# Editing a nanobody against an IS200/IS605 family transposase

The surface this nanobody came to cover in the models was a patch of helices, strands and a short loop, with acidic, basic and hydrophobic side chains close together. It belonged to an IS200/IS605 family transposase from Chitinophagaceae.

Target sequence: MSNTWKQSAVHVVFAPKYRQALLLPSIREHVESHMAGKIDGMDHQLMAIYAMPDHVHLLMAISMNMAPAMIMQVIKGETAHWINGQKLLPAHFEWQRGYRWFHISADRVPVVARYIRRQPEHHGQERFVDEDQRLMREQGVDFDPQYGFHEPL

Starting nanobody: QVKLEESGGGLVQAGGSLRLSCAASERTLSDFAMAWFRQAPGAEREFVAVIDWDGKKTYYADSVKGRFTISRDNAKVTVYLQMNNLKREDTAVYFCAVIFTPYLSGREKYYLYWGQGTQVTVSS

Predicted starting complex, target first:
């Protein structure tokens, strides 16, 4: 087993435009499976995923050959295109511009994977906006409201 | 540090049985599916069986279905492989591994943490 993934693990967070809770529980598995296929197709290694209605968490090991912007363009762009093409939602779906990209040390991978798996339990106690601010602080990044996720309508 | 430790391998005659165990060092692993793979000399590592975190879903490779049973004890963070009616082609190093995604897979690439392996040798 290669140890390269231990140097390239990332926790990624992104949300639907306007943070509308559009990723209905009824389509969650389909959306996650589609994203997993895109990640596999780019030769990255999915470690954990959870699509909450109003945001998505990914944990993956990335190939050193592809820039984060390209990776996210494929994941977000192809998934939105697929959602609309399959008419999984009653209205046109778009992602909010941007994403969080947190590098994860190898020893924290199991903890982050568990956190992602337990997203419904976690958000029984914490709003996504508060989660986003906390994750940013944990990485030593000052929160800037200009670059924060939109509040829900 | 995450560590997976297999035990229970050994030499057994064809038709015999063995029970493998794999203990995980971290309780966080009780939330995830665990699997057994095996590798015969000169061959690629192949899937044997996987069990979901709660024990309710299992999948087996066709070559072992009906003869092998995977089970788990989450209090001990341990997964087991009961191997019955062993055949010479079951001779291999058996590895336990963990998958973090919410769906089960027999594809080796989705397993990030692996044990060191335990040797099973089936003699005629």
């Amino acid at each position: 087993m290669s140890n390269t993934w231990k140097q390239s693990a990332v926790h990624v967070v992104f949300a639907p435009k306007y943070r509308q809770a559009l990723l209905l529980p009824s389509i969650r598995e389909h959306v996650e499976s589609h994203m997993a296929g895109k990640i596999d197709g780019m030769d990255h290694q999915l470690m954990a995923i959870y699509a909450m209605p109003d945001h998505v968490h990914l944990l993956m090991a990335i190939s050193m050959n592809m820039a984060p912007a390209m990776i996210m363009q494929v994941i977000k762009g192809e998934t939105a295109h697929w959602i609309n093409g399959q008419k999984l939602l009653p209205a046109h779906f778009e992602w909010q511009r941007g994403y969080r990209w947190f590098h994860i040390s190898a020893d924290r991978v199991p903890v982050v994977a568990r956190y992602i798996r337990r997203q419904p339990e976690h958000h029984g106690q914490e709003r996504f906006v508060d989660e986003d601010q906390r994750l940013m602080r944990e990485q030593g990044v000052d929160f800037d409201p200009q670059y924060g996720f939109h509040e829900p309508l | 540090q995450v560590k997976l430790e297999e035990s229970g391998g050994g030499l057994v005659q064809a038709g015999g049985s063995l029970r493998l165990s794999c203990a995980a060092s971290e309780r966080t692993l009780s939330d995830f599916a665990m699997a057994w793979f095996r590798q015969a000399p000169g061959a690629e590592r192949e899937f044997v069986a996987v069990i979901d975190w709660d024990g309710k879903k299992t999948y087996y490779a066709d070559s072992v279905k009906g003869r092998f049973t995977i089970s788990r004890d989450n209090a001990k963070v341990t997964v087991y492989l009961q191997m019955n009616n062993l055949k010479r082609e079951d001779t291999a190093v058996y590895f336990c591994a963990v998958i973090f995604t919410p769906y089960l897979s027999g594809r080796e690439k989705y397993y990030l943490y692996w044990g060191q392996g335990t040797q099973v040798t089936v003699s005629s």

The structures were all computed, so every effect on binding is a prediction and none was measured. Each step made one edit to the current lead and was compared with it. Edited residues belong to the binder, and numbering runs sequentially along each chain, without an antibody numbering scheme.

## Step 1: D31→L

The starting design had no reliable placement on the target, so D31 in CDR1 had no known partners. Exchanging its acid for a hydrophobic leucine was predicted to be damaging. The placement stayed uncertain, leaving no contacts to explain why.

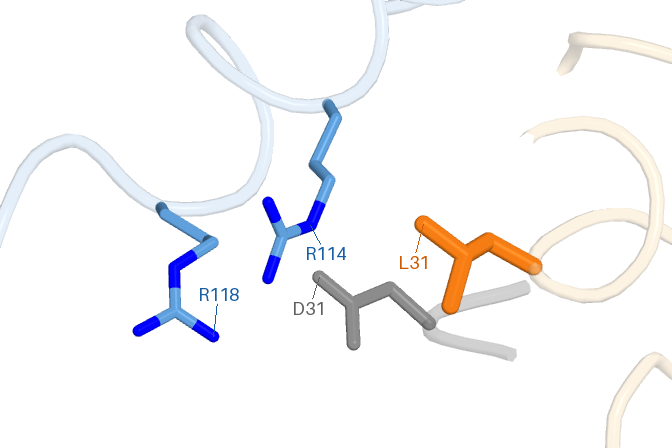
D31→L with target R114 and R118, showing the old side chain in gray, the new one in orange and target residues in blue. The close-ups each come from a single predicted structure, whose polar contacts are dashed; a bond that most other predictions lack is treated as absent in the text.

## Step 2: F32→Q

Next door, aromatic F32, also without dependable contacts, became a polar glutamine. This was a predicted loss. The binder still did not settle, and the cause remained unclear.

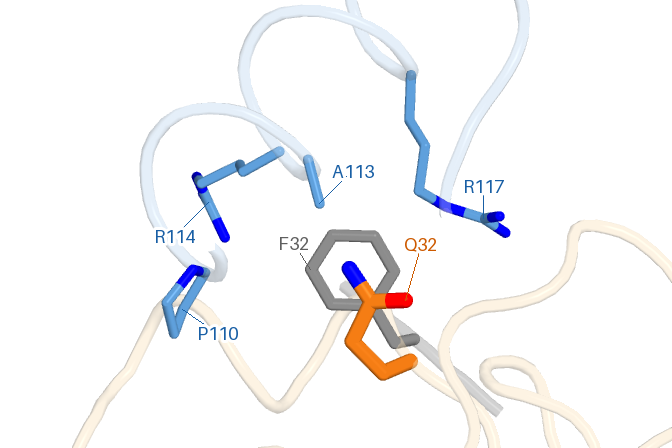
F32→Q with target P110, A113, R114 and R117.

## Step 3: D31→Y

D31, its partners still unknown, was replaced by a bulky tyrosine. The edit was predicted to be damaging. With the binding position still in doubt, the starting sequence remained the current lead.

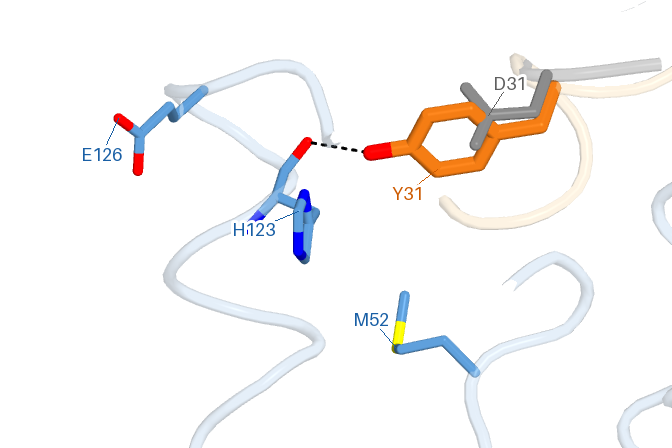
D31→Y with target M52, H123 and E126, the old binder laid onto the new pose.

## Step 4: S105→R

In CDR3, S105 had no established contacts and gave way to a long, positive arginine. The result was a predicted gain, and R105 was carried forward. The binder now had a credible pose, yet R105 made no consistent contact with the target. Its effect may have been indirect, perhaps through the shape of the loop.

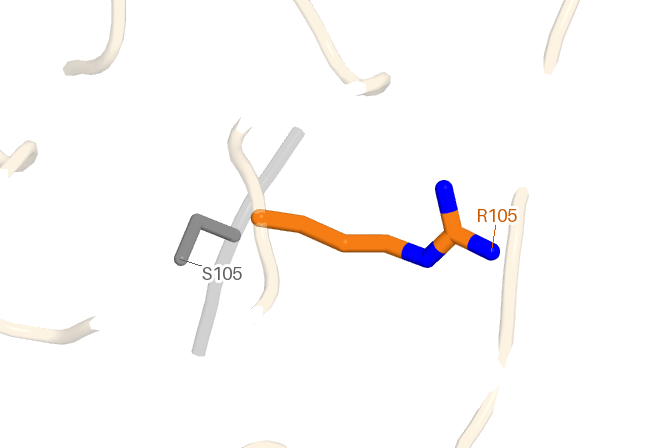
S105→R, with no target residue close enough to draw.

## Step 5: D31→R

In the current lead, D31 lay against target R114 and R117, formed salt bridges with R114 and R118, and made a backbone hydrogen bond to R117. Reversing its charge was predicted to be severely damaging. The defined pose disappeared, plausibly because an arginine was repelled by this basic helix.

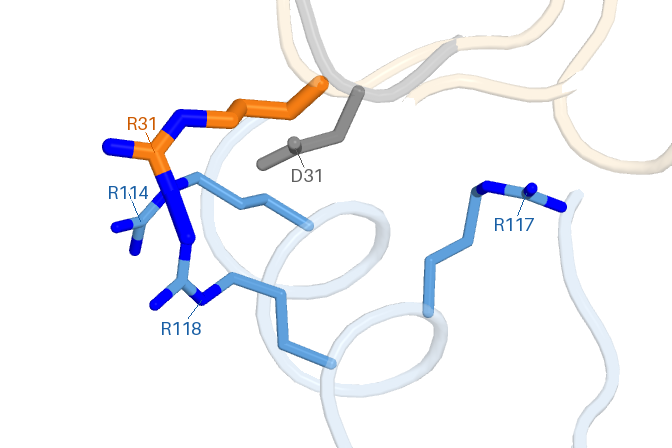
D31→R with target R114, R117 and R118.

## Step 6: W53→Y

W53 in CDR2 rested against target R117. Substituting the smaller tyrosine was predicted to be tolerated, without displacing the current lead. Y53 kept that contact, suggesting that either aromatic ring could lie along the arginine.

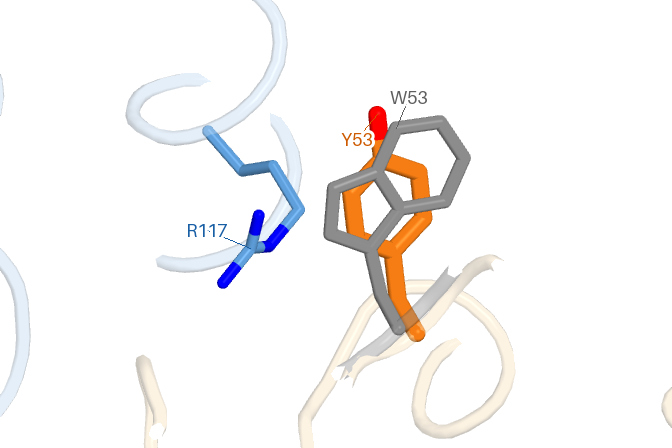
W53→Y with target R117.

## Step 7: F32→E

F32, which now touched target A113, was changed to glutamate. A predicted loss followed. E32 formed a salt bridge with target R117 and new contacts appeared in CDR3, but binder T28 lost target P110 and R114, while D31 stopped leaning on R117. The new charge pair apparently did not pay for removing the ring and disturbing CDR1.

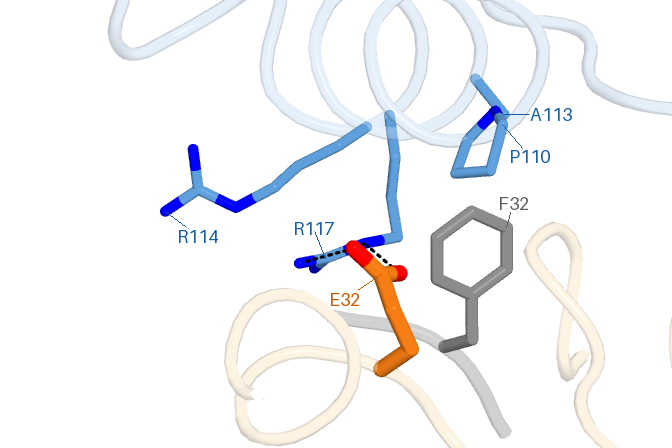
F32→E with target P110, A113, R114 and R117.

## Step 8: L104→F

L104 in CDR3 touched target L46. Enlarging it to phenylalanine was predicted to be advantageous, and this became the current lead.

The ring reached target A36, D40 and Q45 as well as L46, and the pose shifted. Binder W53 gained R118, and K57 met E29 while approaching the like-charged R28. Binder T28 and D31 gave up some packing. The benefit could have come from the repositioning as much as from the ring itself.

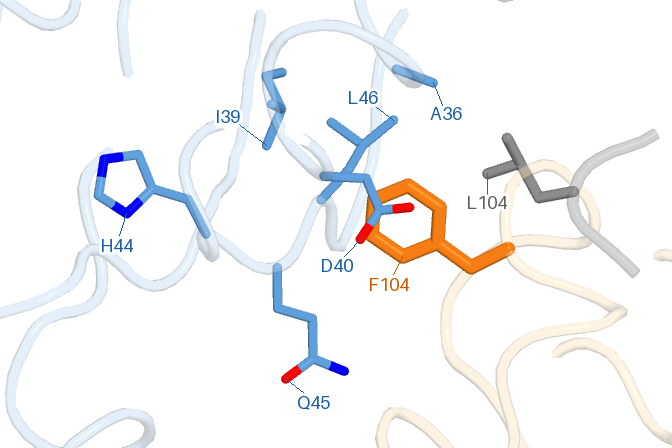
L104→F with target A36, I39, D40, H44, Q45 and L46.

## Step 9: T101→S

T101 in CDR3 sat against target L46, and serine removed its methyl group. That small edit was predicted to be damaging. S101 only grazed M47, and binder K57 and Y103 lost packing against target E29 and E32, respectively. The methyl probably helped seat the loop on the hydrophobic strand.

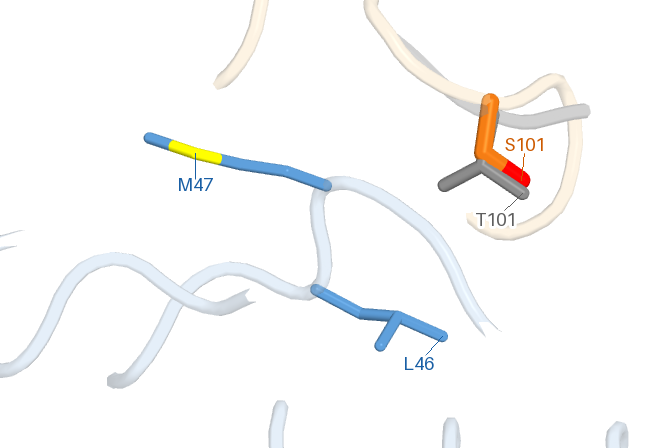
T101→S with target L46 and M47.

## Step 10: F100→L

F100 in CDR3 nestled among target W5, M47 and V109, with a backbone hydrogen bond to R117. Putting leucine there brought a large predicted loss. No trustworthy pose remained, which suggested that hydrophobicity alone was insufficient and that the site needed the ring's size or flat shape.

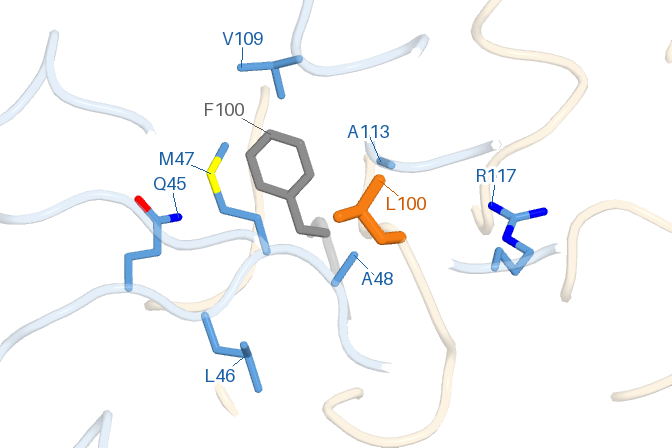
F100→L with target Q45, L46, M47, A48, V109, A113 and R117.

## Step 11: K57→H

K57 in CDR2 lay near target R28, touched E29 and, in this comparison, formed salt bridges with E29 and E32. Histidine was predicted to be strongly damaging. The binder no longer had a clear placement. A short, rigid and mostly neutral ring may have fitted poorly where the flexible lysine had been.

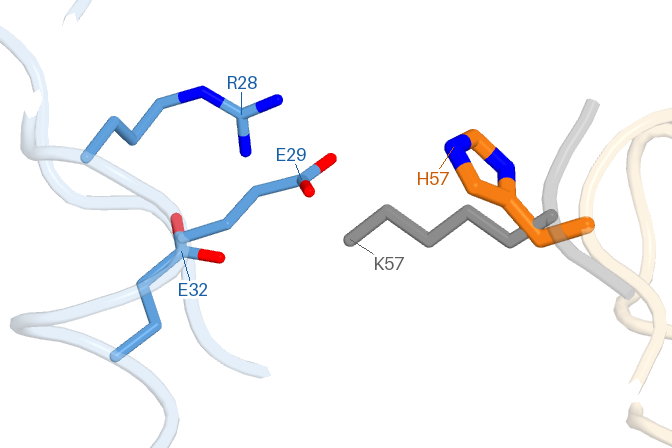
K57→H with target R28, E29 and E32.

## Step 12: D31→P

D31, with its salt bridge to target R114 and backbone hydrogen bond to R117, was turned into proline. This was predicted to be tolerated, and the current lead stayed as it was.

P31 kept the backbone bond and fitted against target P110, A113 and R114. Binder T28, S30 and F32 gained contacts, while K57 and F100 lost some. The closer CDR1 fit seemed to offset the missing salt bridge, so an acid was not essential here.

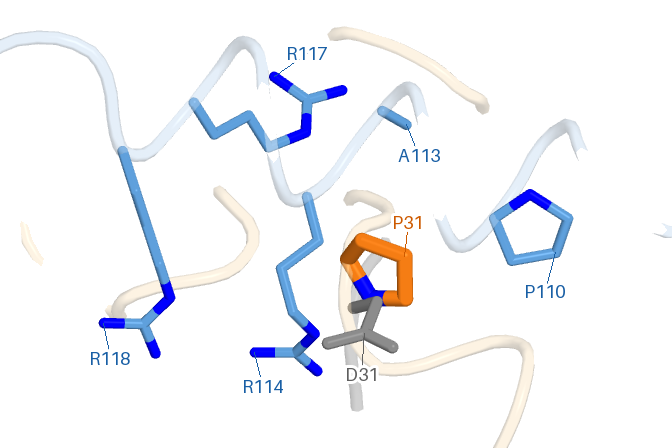
D31→P with target P110, A113, R114, R117 and R118.

## Step 13: Y110→W

Y110 in CDR3 touched target D40 and Q45, and was hydrogen-bonded to D40 and, through backbone atoms, to H44 and Q45. Tryptophan gave a predicted gain and was carried forward.

W110 retained a hydrogen bond to D40 and spread across D43, H44 and Q45. Binder F100 picked up Q45 as F104 released it, and L112 lost W5. The broader indole likely covered this loop better while still supplying a hydrogen bond donor.

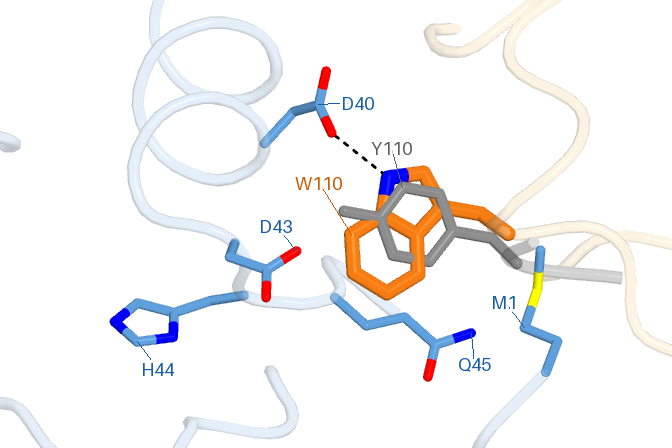
Y110→W with target M1, D40, D43, H44 and Q45.

## Step 14: K57→Q

K57 now touched target E29 and remained close to R28. Neutral glutamine was predicted to be tolerated, though it was not kept. Q57 preserved the E29 contact without placing a positive charge beside R28. Taken with the histidine result, this suggested that reach and flexibility mattered more than charge.

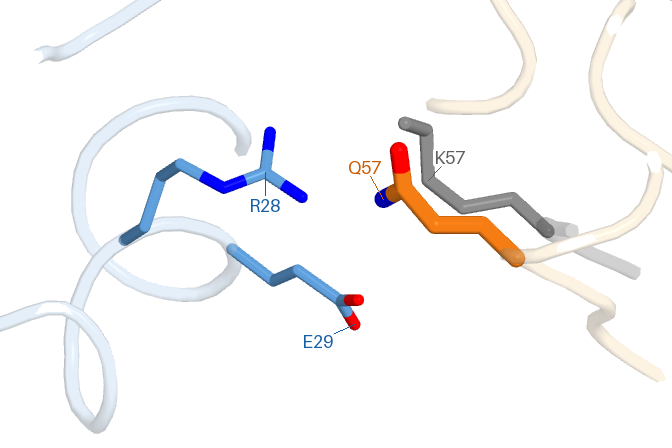
K57→Q with target R28 and E29.

## Step 15: F32→Y

By this point F32 had no persistent contact with the target. Adding a hydroxyl to make tyrosine left predicted binding about level, so F32 stayed. Y32 just brushed R117, binder D31 gained a salt bridge with R118, and F100 lost W5. Since glutamine and glutamate had both fared worse, the ring may have served mainly to support the binder's own loop.

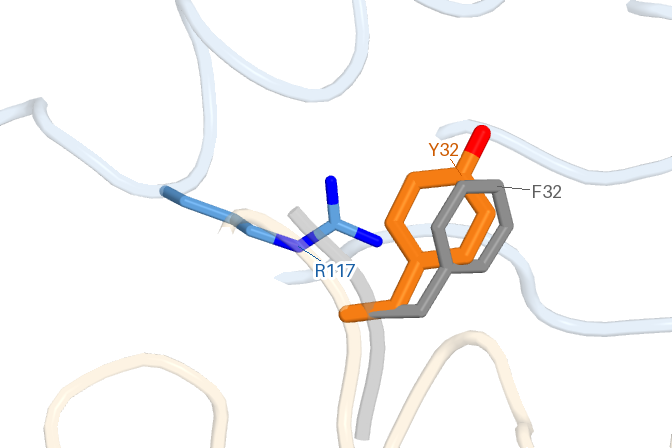
F32→Y with target R117.

## Step 16: T101→N

T101, still against target L46, was replaced by the more polar asparagine. The predicted loss was large. N101 made only glancing contact with L46 and M47. Binder L112 regained W5, but K57 lost E29, F100 lost Q45, and Y103 lost its hydrogen bond to target E32. Like serine, asparagine lacked the compact, methyl-bearing branch that seemed to suit this spot.

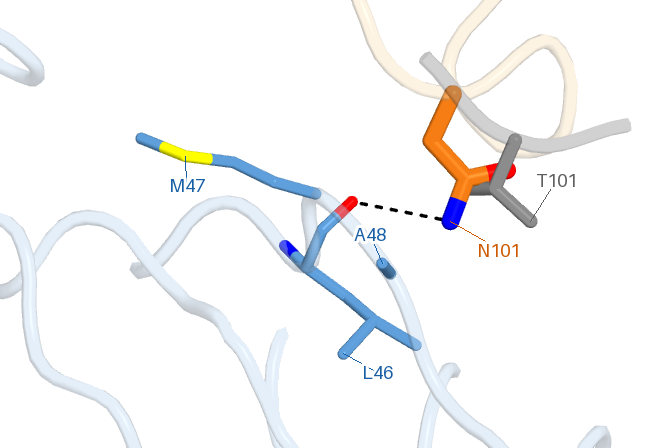
T101→N with target L46, M47 and A48.

## Step 17: F104→V

F104, lying against target A36, D40 and L46, was cut down to valine. This was predicted to be advantageous, and V104 was kept.

The valine touched only D40, and binder F100 lost Q45, so the contacts did not explain the gain. The large ring may have become unnecessary once W110 was nearby, but valine was never tried without W110.

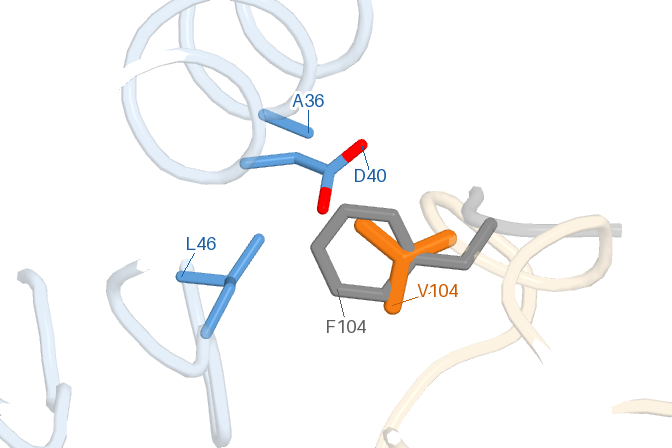
F104→V with target A36, D40 and L46.

## The resulting design

The best design overall came from step 17 and carried L104→V/S105→R/Y110→W, all in CDR3. It showed a large predicted gain over the start and had a confidently modelled interface.

Final nanobody: QVKLEESGGGLVQAGGSLRLSCAASERTLSDFAMAWFRQAPGAEREFVAVIDWDGKKTYYADSVKGRFTISRDNAKVTVYLQMNNLKREDTAVYFCAVIFTPYVRGREKWYLYWGQGTQVTVSS

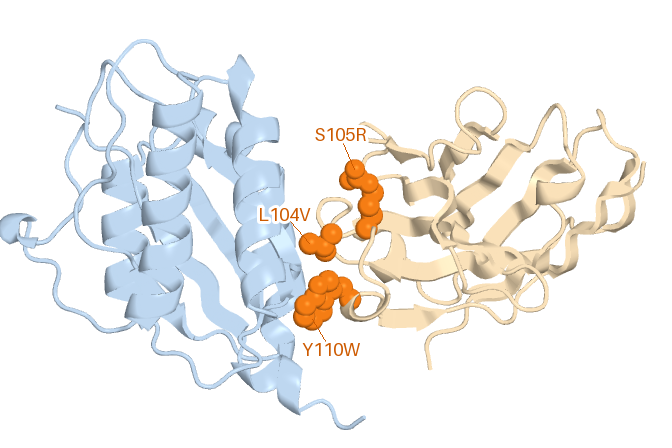
The whole final complex, with the target in pale blue, the binder in pale orange and side chains that differ from the start as orange spheres.

## What the predictions favor against this target

At the hydrophobic center, the predictions favored phenylalanine at binder position 100, against target W5, M47 and V109, and threonine at 101, against L46. Leucine at 100 and serine or asparagine at 101 were substitutions to avoid.

Around target D40 to Q45, they favored tryptophan at 110, a broad ring with a hydrogen bond donor. Position 104 did best with a small valine in the final setting, and arginine was preferred to serine at 105 despite making no steady contact. Binder R107 formed salt bridges with D40 and D43, K109 paired with D43, and Y103 hydrogen-bonded to target E32 while covering S33, A36 and I49. Those residues were never edited, so their importance was inferred from the structure alone.

Facing the basic helix of R114, R117 and R118, the predictions favored aspartate or proline at binder position 31 and an aromatic ring at 53. Arginine at 31 was the clearest thing to avoid there, and leucine and tyrosine also did poorly, although in an uncertain pose. Position 32 fared best when it stayed aromatic. Beside target E29, position 57 suited a long, flexible polar side chain such as lysine or glutamine, with histidine best avoided.